The target is an NlpC/P60 domain-containing protein from the Terrabacteria group. Its binding site is made mostly of loops, with contributions from helices and a strand.

Target sequence: MEVQAAPTYDAAADAEPVVSESVAYEGGSDTVSRAYACLGAPYVWGGVGPNGYDCSGLVSYCLTGQHTRLGTTYTFMGWPQVSDPQPGDVCVNWSHTGIYIGGGQMIHAADYGTGVIIGPVQSGMIIVRY

Starting minibinder, 65 residues: DNNELMTLLIKILEIVFKEYGKEAGKIFREIAKEIIRKKMGGSKYPHEYIDNIDFAYKDAVKKYQ

Predicted complex (target, then binder):
């Protein structure tokens, strides 16, 4: 009675083509959509939206859908680095961060006066997954 | 260079918190922020380095309390 009803941990299934159930990054689509919606917002230190963002505040909002701070670059630097970056992953170094959108580009709260723009993934950044 | 200093300050904060407790950790947190202001104040994003120290302190609280 105990084990036979609930589990989905069939080891043999891991060798098969991945079913969409693995959802290899469905959350990335929502993250990217929120990042695009933020284009043009002003840069504000401490900002998590909707009225302005700093770099990690923008990433926090895009990943969660909430105007709360999930973390800073310290937090994101600790996440698993990926070898095959996908849109919705996080570009980060110790001082700056943005949402990867493919093609070597990210959406990021770039600087005062500039705000949230599309720009290249910056030197020394790693790409991590939430 | 700023990356190395940032890594070192975070490591020292963790050591201080772990060995000497929360109050010593708070004192070092404020010292680390001052070091960052003096050494990284000319960098493009100095406030992110400062905010990272506060988050590292929060993480130490979770880890060692």
């Amino acid at each position: 009675m105990e084990v036979q009803a609930a589990p989905t941990y069939d080891a043999a299934a891991d060798a098969e083509p991945v079913v969409s159930e693995s959802v290899a990054y469905e959350g990335g689509s929502d993250t990217v959509s929120r990042a695009y919606a933020c284009l043009g917002a002003p840069y504000v230190w401490g900002g998590v939206g909707p009225n302005g963002y700093d770099c990690s505040g923008l990433v926090s909002y895009c990943l969660t859908g909430q105007h709360t701070r999930l973390g800073t670059t310290y937090t994101f630097m600790g996440w698993p680095q990926v070898s095959d970056p996908q849109p919705g992953d996080v570009c980060v170094n110790w001082s700056h961060t943005g949402i990867y959108i493919g093609g070597g580009q990210m959406i990021h709260a770039a600087d005062y006066g500039t705000g949230v723009i599309i720009g290249p993934v910056q030197s020394g950044m790693i790409i991590v997954r939430y | 260079d700023n990356n190395e200093l940032m890594t070192l300050l975070i490591k020292i904060l963790e050591i201080v918190f772990k060995e000497y407790g929360k109050e010593a950790g708070k004192i070092f947190r404020e010292i680390a922020k001052e070091i960052i202001r003096k050494k990284m104040g000319g960098s493009k994003y100095p406030h992110e380095y400062i905010d990272n120290i506060d988050f590292a302190y929060k993480d130490a609280v979770k880890k060692y309390q």

The site offers aromatic side chains, including W45, Y74 and W94, alongside a largely polar patch of D54, C55, S56, T72 and T73. The binder meets it mainly with helix 3, helped by the preceding loop and helix 1. All structures and outcomes here are computed predictions, untested by experiment.

Problem: Binder Y45, in the loop, rests against target S95, H96 and A110 and hydrogen-bonds to the A110 backbone. What does Y to R at position 45 do?

Solution: The predicted effect is strongly negative, so the starting design stays. The variant cannot be placed reliably on the target. A flexible, charged chain probably makes a poor substitute for the flat ring.

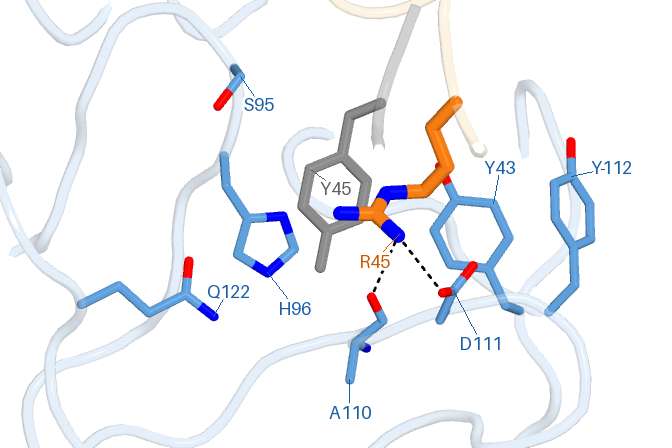
Y to R at position 45, with the old side chain gray, the new one orange and target residues blue, including S95, H96 and A110. Dashes in these pictures mark polar contacts in a single prediction; only those that persist from model to model count as bonds in the text.

Problem: In helix 1, binder T7 only grazes target W94. How does T to M at position 7 fare?

Solution: The swap has a positive predicted effect and is kept. M7 lies against W94, suggesting that its longer, nonpolar chain covers ring surface that threonine hardly reaches.

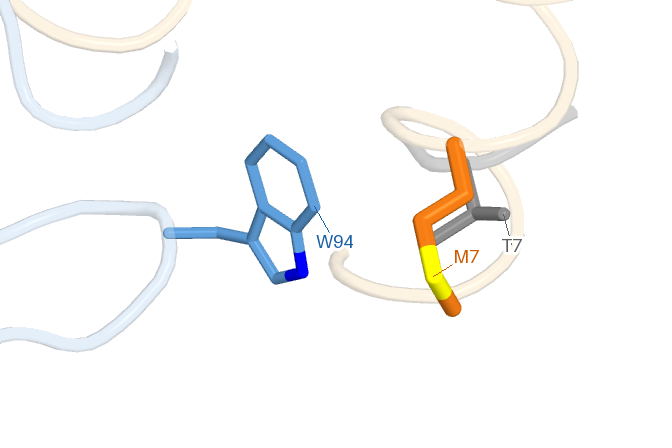
T to M at position 7, beside target W94.

Problem: Binder D59, in helix 3, touches and hydrogen-bonds to target Y74. What follows from D to E at position 59?

Solution: A large negative effect is predicted, and D59 stays. No dependable binding arrangement emerges. Since the charge is unchanged, the extra length is the likely trouble.

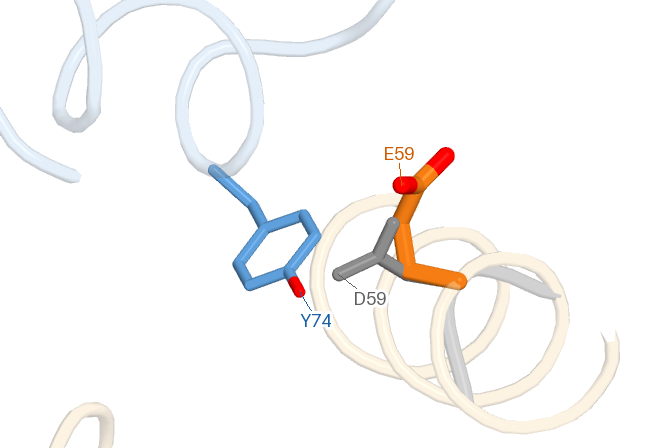
D to E at position 59, overlaid on the earlier design's pose near target Y74.

Problem: Binder D51, in helix 3, hydrogen-bonds to target W45 and sits near the similarly charged D54. What about D to E at position 51?

Solution: The predicted effect is negative, so the swap is dropped. E51 remains near D54 and gains a salt bridge to target R69, but loses the W45 bond, which may matter more.

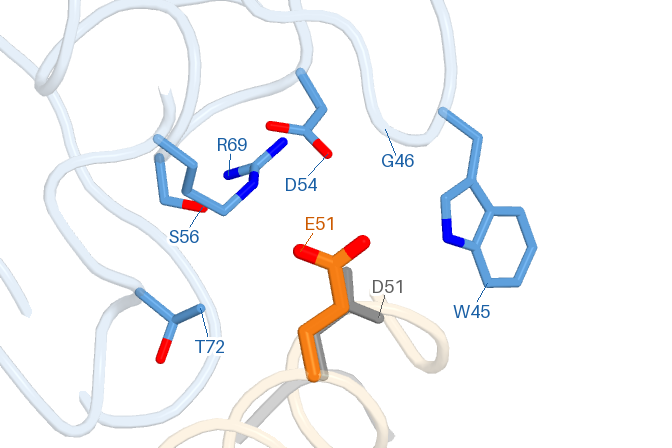
D to E at position 51, with target W45, D54 and R69.

Problem: In the best design so far, H47 on binder helix 3 leans on target W45. What happens with H to D at position 47?

Solution: This is positive in the prediction, and D47 is carried forward with M7. It keeps the W45 contact and adds a hydrogen bond to target Y112, while binder I50 and D51 settle against W45. Binder Y45 trades its bond to the target's A110 backbone for one to Q122. The Y112 bond and closer fit around W45 plausibly both help.

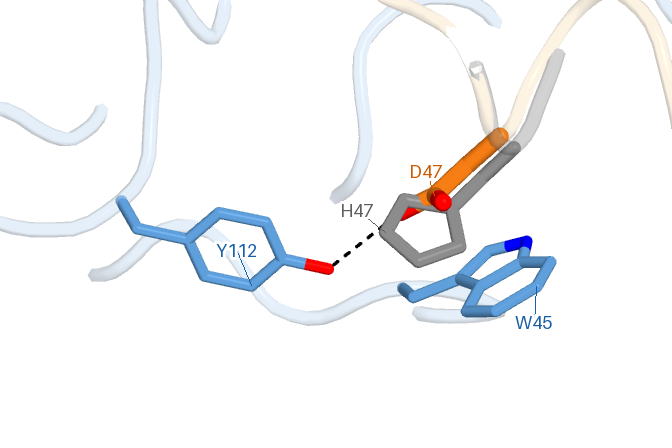
H to D at position 47, with target W45 and Y112.

Problem: Binder E48, in helix 3, touches target C55, T73 and S95 and hydrogen-bonds to S56 and the T73 backbone, close to the acidic D54. What does E to N at position 48 bring?

Solution: The prediction is strongly negative, and E48 remains. N48 contacts only S95, bonding to its backbone. Binder Y45 regains its bond to target A110, while binder I50 leaves target W45. Asparagine seems too short to reach glutamate's partners.

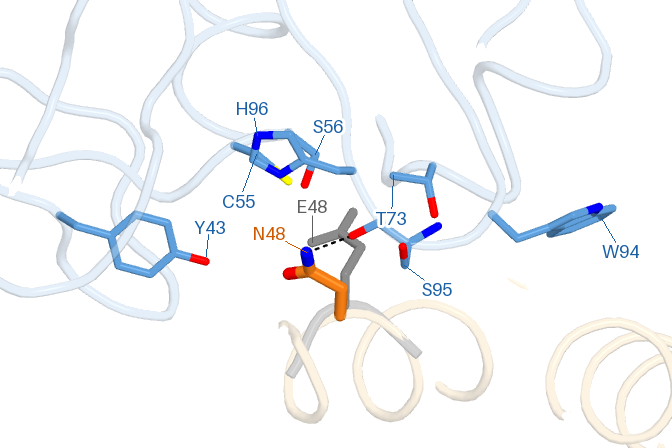
E to N at position 48, with target S56, T73 and S95.

Problem: With D47 in place, binder D51 both touches and hydrogen-bonds to target W45. How does D to E at position 51 play out here?

Solution: The predicted effect is roughly neutral, and D51 is retained. E51 preserves both W45 interactions, adding a salt bridge to target R69 and a bond to the G46 backbone, still near D54. The extra contacts bring no evident gain.

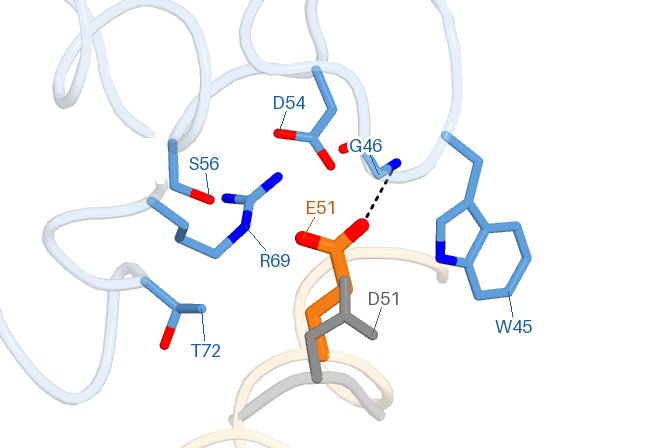
D to E at position 51, with target W45, G46 and R69.

Problem: Binder Y49, in helix 3, lies against target W94 and S95. What comes of Y to L at position 49?

Solution: The swap is predicted to be negative and is set aside. L49 keeps S95 but loses W94, and binder Y45 loses its bond to target Q122. The broader aromatic ring probably spans this surface better.

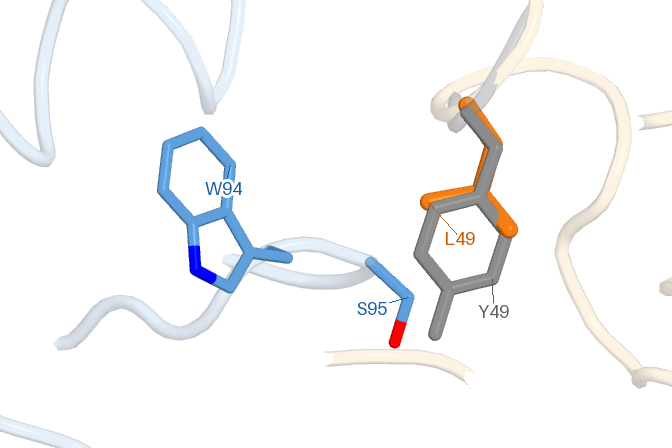
Y to L at position 49, beside target W94 and S95.

Problem: Binder E48 hydrogen-bonds to target S56 and the T73 backbone. What is the effect of E to A at position 48?

Solution: It is strongly negative in the prediction, so glutamate stays. A48 touches only target S95, and its methyl group cannot replace those bonds. Binder I10 and Y49 also lose target W94, and Y45 its bond to target Q122, suggesting a wider loosening.

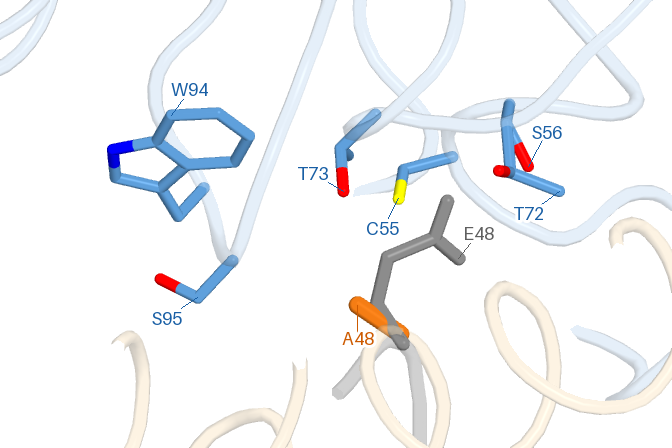
E to A at position 48, with target S56, T73 and S95.

Problem: Binder E48 sits among target C55, T73 and S95. How about E to Y at position 48?

Solution: A large negative predicted effect rules the swap out. The variant has no trustworthy placement, perhaps because a bulky ring cannot fit where glutamate does.

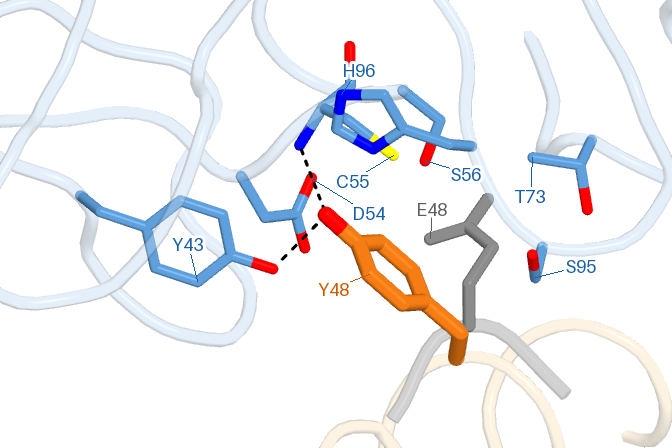
E to Y at position 48, with target C55, T73 and S95.

Problem: Binder N52, in helix 3, hydrogen-bonds to target T72 and T73 and the backbones of T73, Y74 and W94, and also touches Y74. What does N to T at position 52 change?

Solution: The predicted effect is sharply negative, and N52 stays. How the variant would sit is uncertain. Short, branched threonine likely cannot reproduce the network made by an amide that both donates and accepts hydrogen bonds.

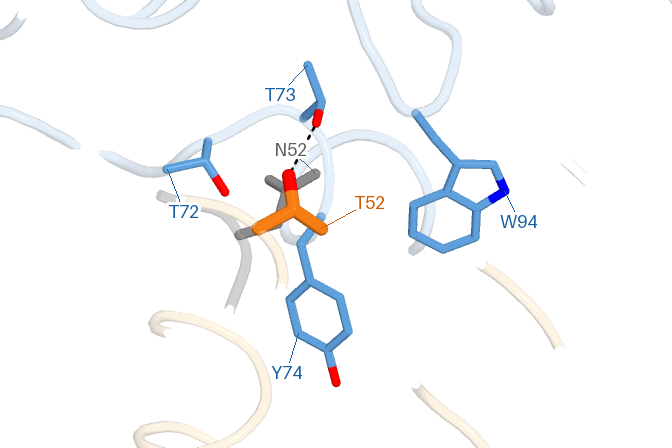
N to T at position 52, with target T72, T73, Y74 and W94.

Problem: Binder F55, in helix 3, covers target R69, G71, T72 and Y74. Where does F to Q at position 55 lead?

Solution: The prediction hardly changes, and F55 remains. Q55 touches only T72 and Y74, and binder D59 loses its hold on Y74. The contacts do not explain why these losses are tolerated.

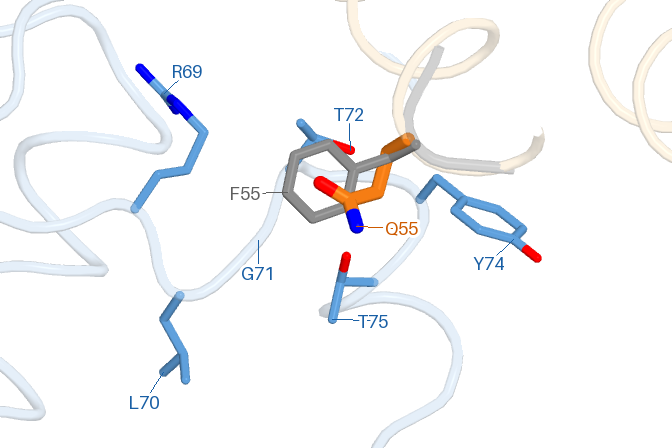
F to Q at position 55, with target R69, G71, T72 and Y74.

Problem: Binder D47 touches target W45 and hydrogen-bonds to Y112. How does D to E at position 47 compare?

Solution: With a positive predicted effect, this becomes the best design so far. E47 keeps both contacts, while binder Y45 exchanges its bond to target Q122 for bonds to H96 and the A110 backbone. The longer acid may let the neighboring loop sit more favorably.

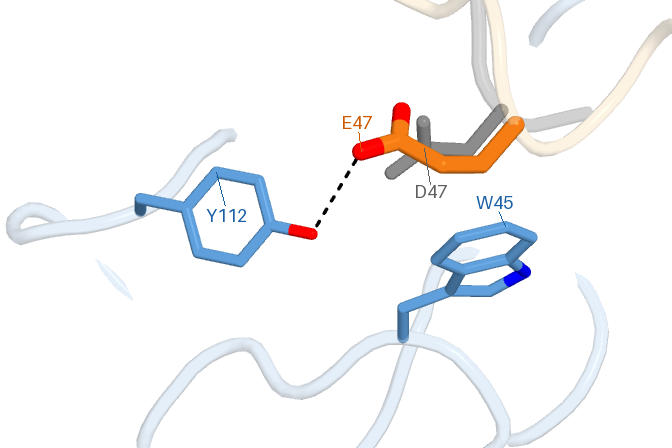
D to E at position 47, with target W45 and Y112.

Problem: Alongside E47, binder D51 still touches and hydrogen-bonds to target W45. What does D to E at position 51 do in this setting?

Solution: Here the predicted effect is strongly negative, and D51 stays. E51 keeps the bond but no longer rests against W45. Still near target D54, it reaches T72 and forms a salt bridge with R69, while binder F55 picks up target L70. Both unfavorable versions of this swap give up a W45 interaction, a possible cause, though the size of this drop is unexplained.

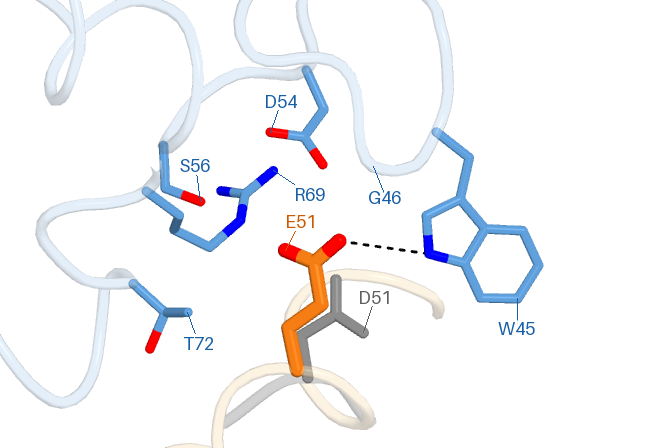
D to E at position 51, with target W45, R69 and T72.

Problem: Binder E48 retains its bonds to target S56 and the T73 backbone. How does E to N at position 48 fare next to E47?

Solution: The swap is discarded, its predicted effect strongly negative. N48 makes only a bond to the target's S95 backbone, and binder Y45 loses its bond to target H96. Losing glutamate's bonds again looks costly.

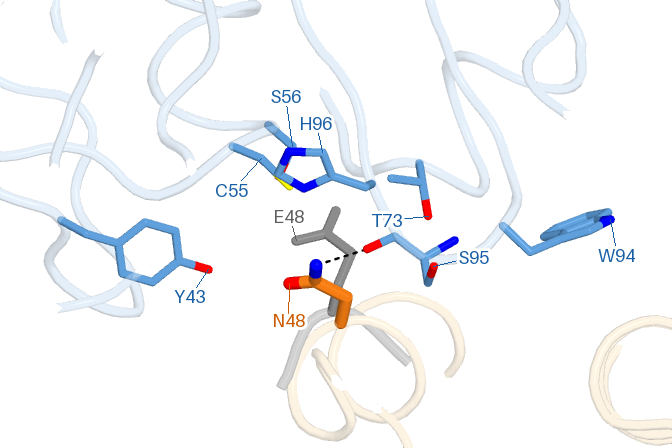
E to N at position 48, with target S56, S95 and H96.

Problem: Binder E48 bonds to target S56 while sitting near the negative charge of D54. What results from E to R at position 48?

Solution: The predicted effect is heavily negative, leaving E48 in place. No reliable complex is modelled. Although arginine could in principle pair with D54, every swap here suggests that glutamate's fit and hydrogen bonds outweigh the nearby repulsion.

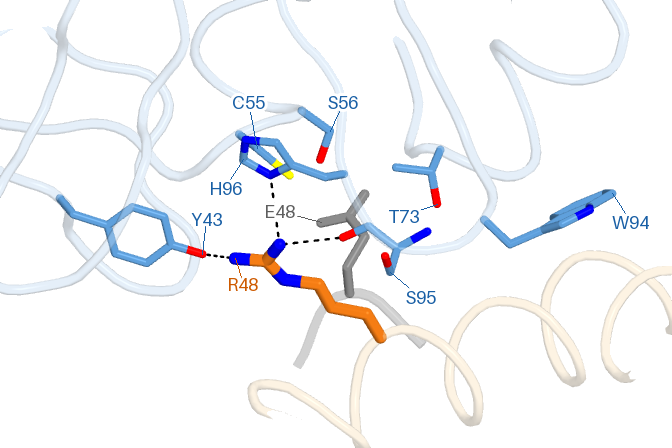
E to R at position 48, with target C55, S56 and T73.

The best design overall carries T to M at position 7 and H to E at position 47, the latter reached through aspartate. It is predicted to be far better than the start, with a confidently modelled interface.

Final sequence: DNNELMMLLIKILEIVFKEYGKEAGKIFREIAKEIIRKKMGGSKYPEEYIDNIDFAYKDAVKKYQ

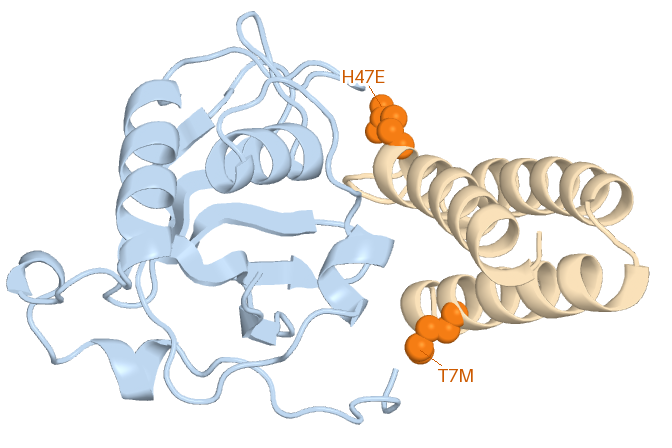
The final complex, with the target pale blue, the binder pale orange and side chains that differ from the start as orange spheres.

For this target, the predictions favor a polar center on binder helix 3: E48 reaching target S56 and the T73 backbone, and N52 bonding to the stretch from T72 to Y74 and to W94. In the binder's loop, they prefer Y45 against target H96 and A110.

Around that center, they reward good partners for the target's rings. W94 suits methionine at binder position 7 and tyrosine at 49. Target W45 and Y112 suit an acid at 47, preferably glutamate. Aspartate is the safer acid at 51, against target W45, and at 59, against Y74. Position 55 is more forgiving, accepting glutamine as well as phenylalanine.

The predictions argue against replacing binder E48, shortening N52 to threonine, giving up the rings at 45 and 49, or lengthening the aspartates at 51 and 59, even when a new salt bridge is on offer.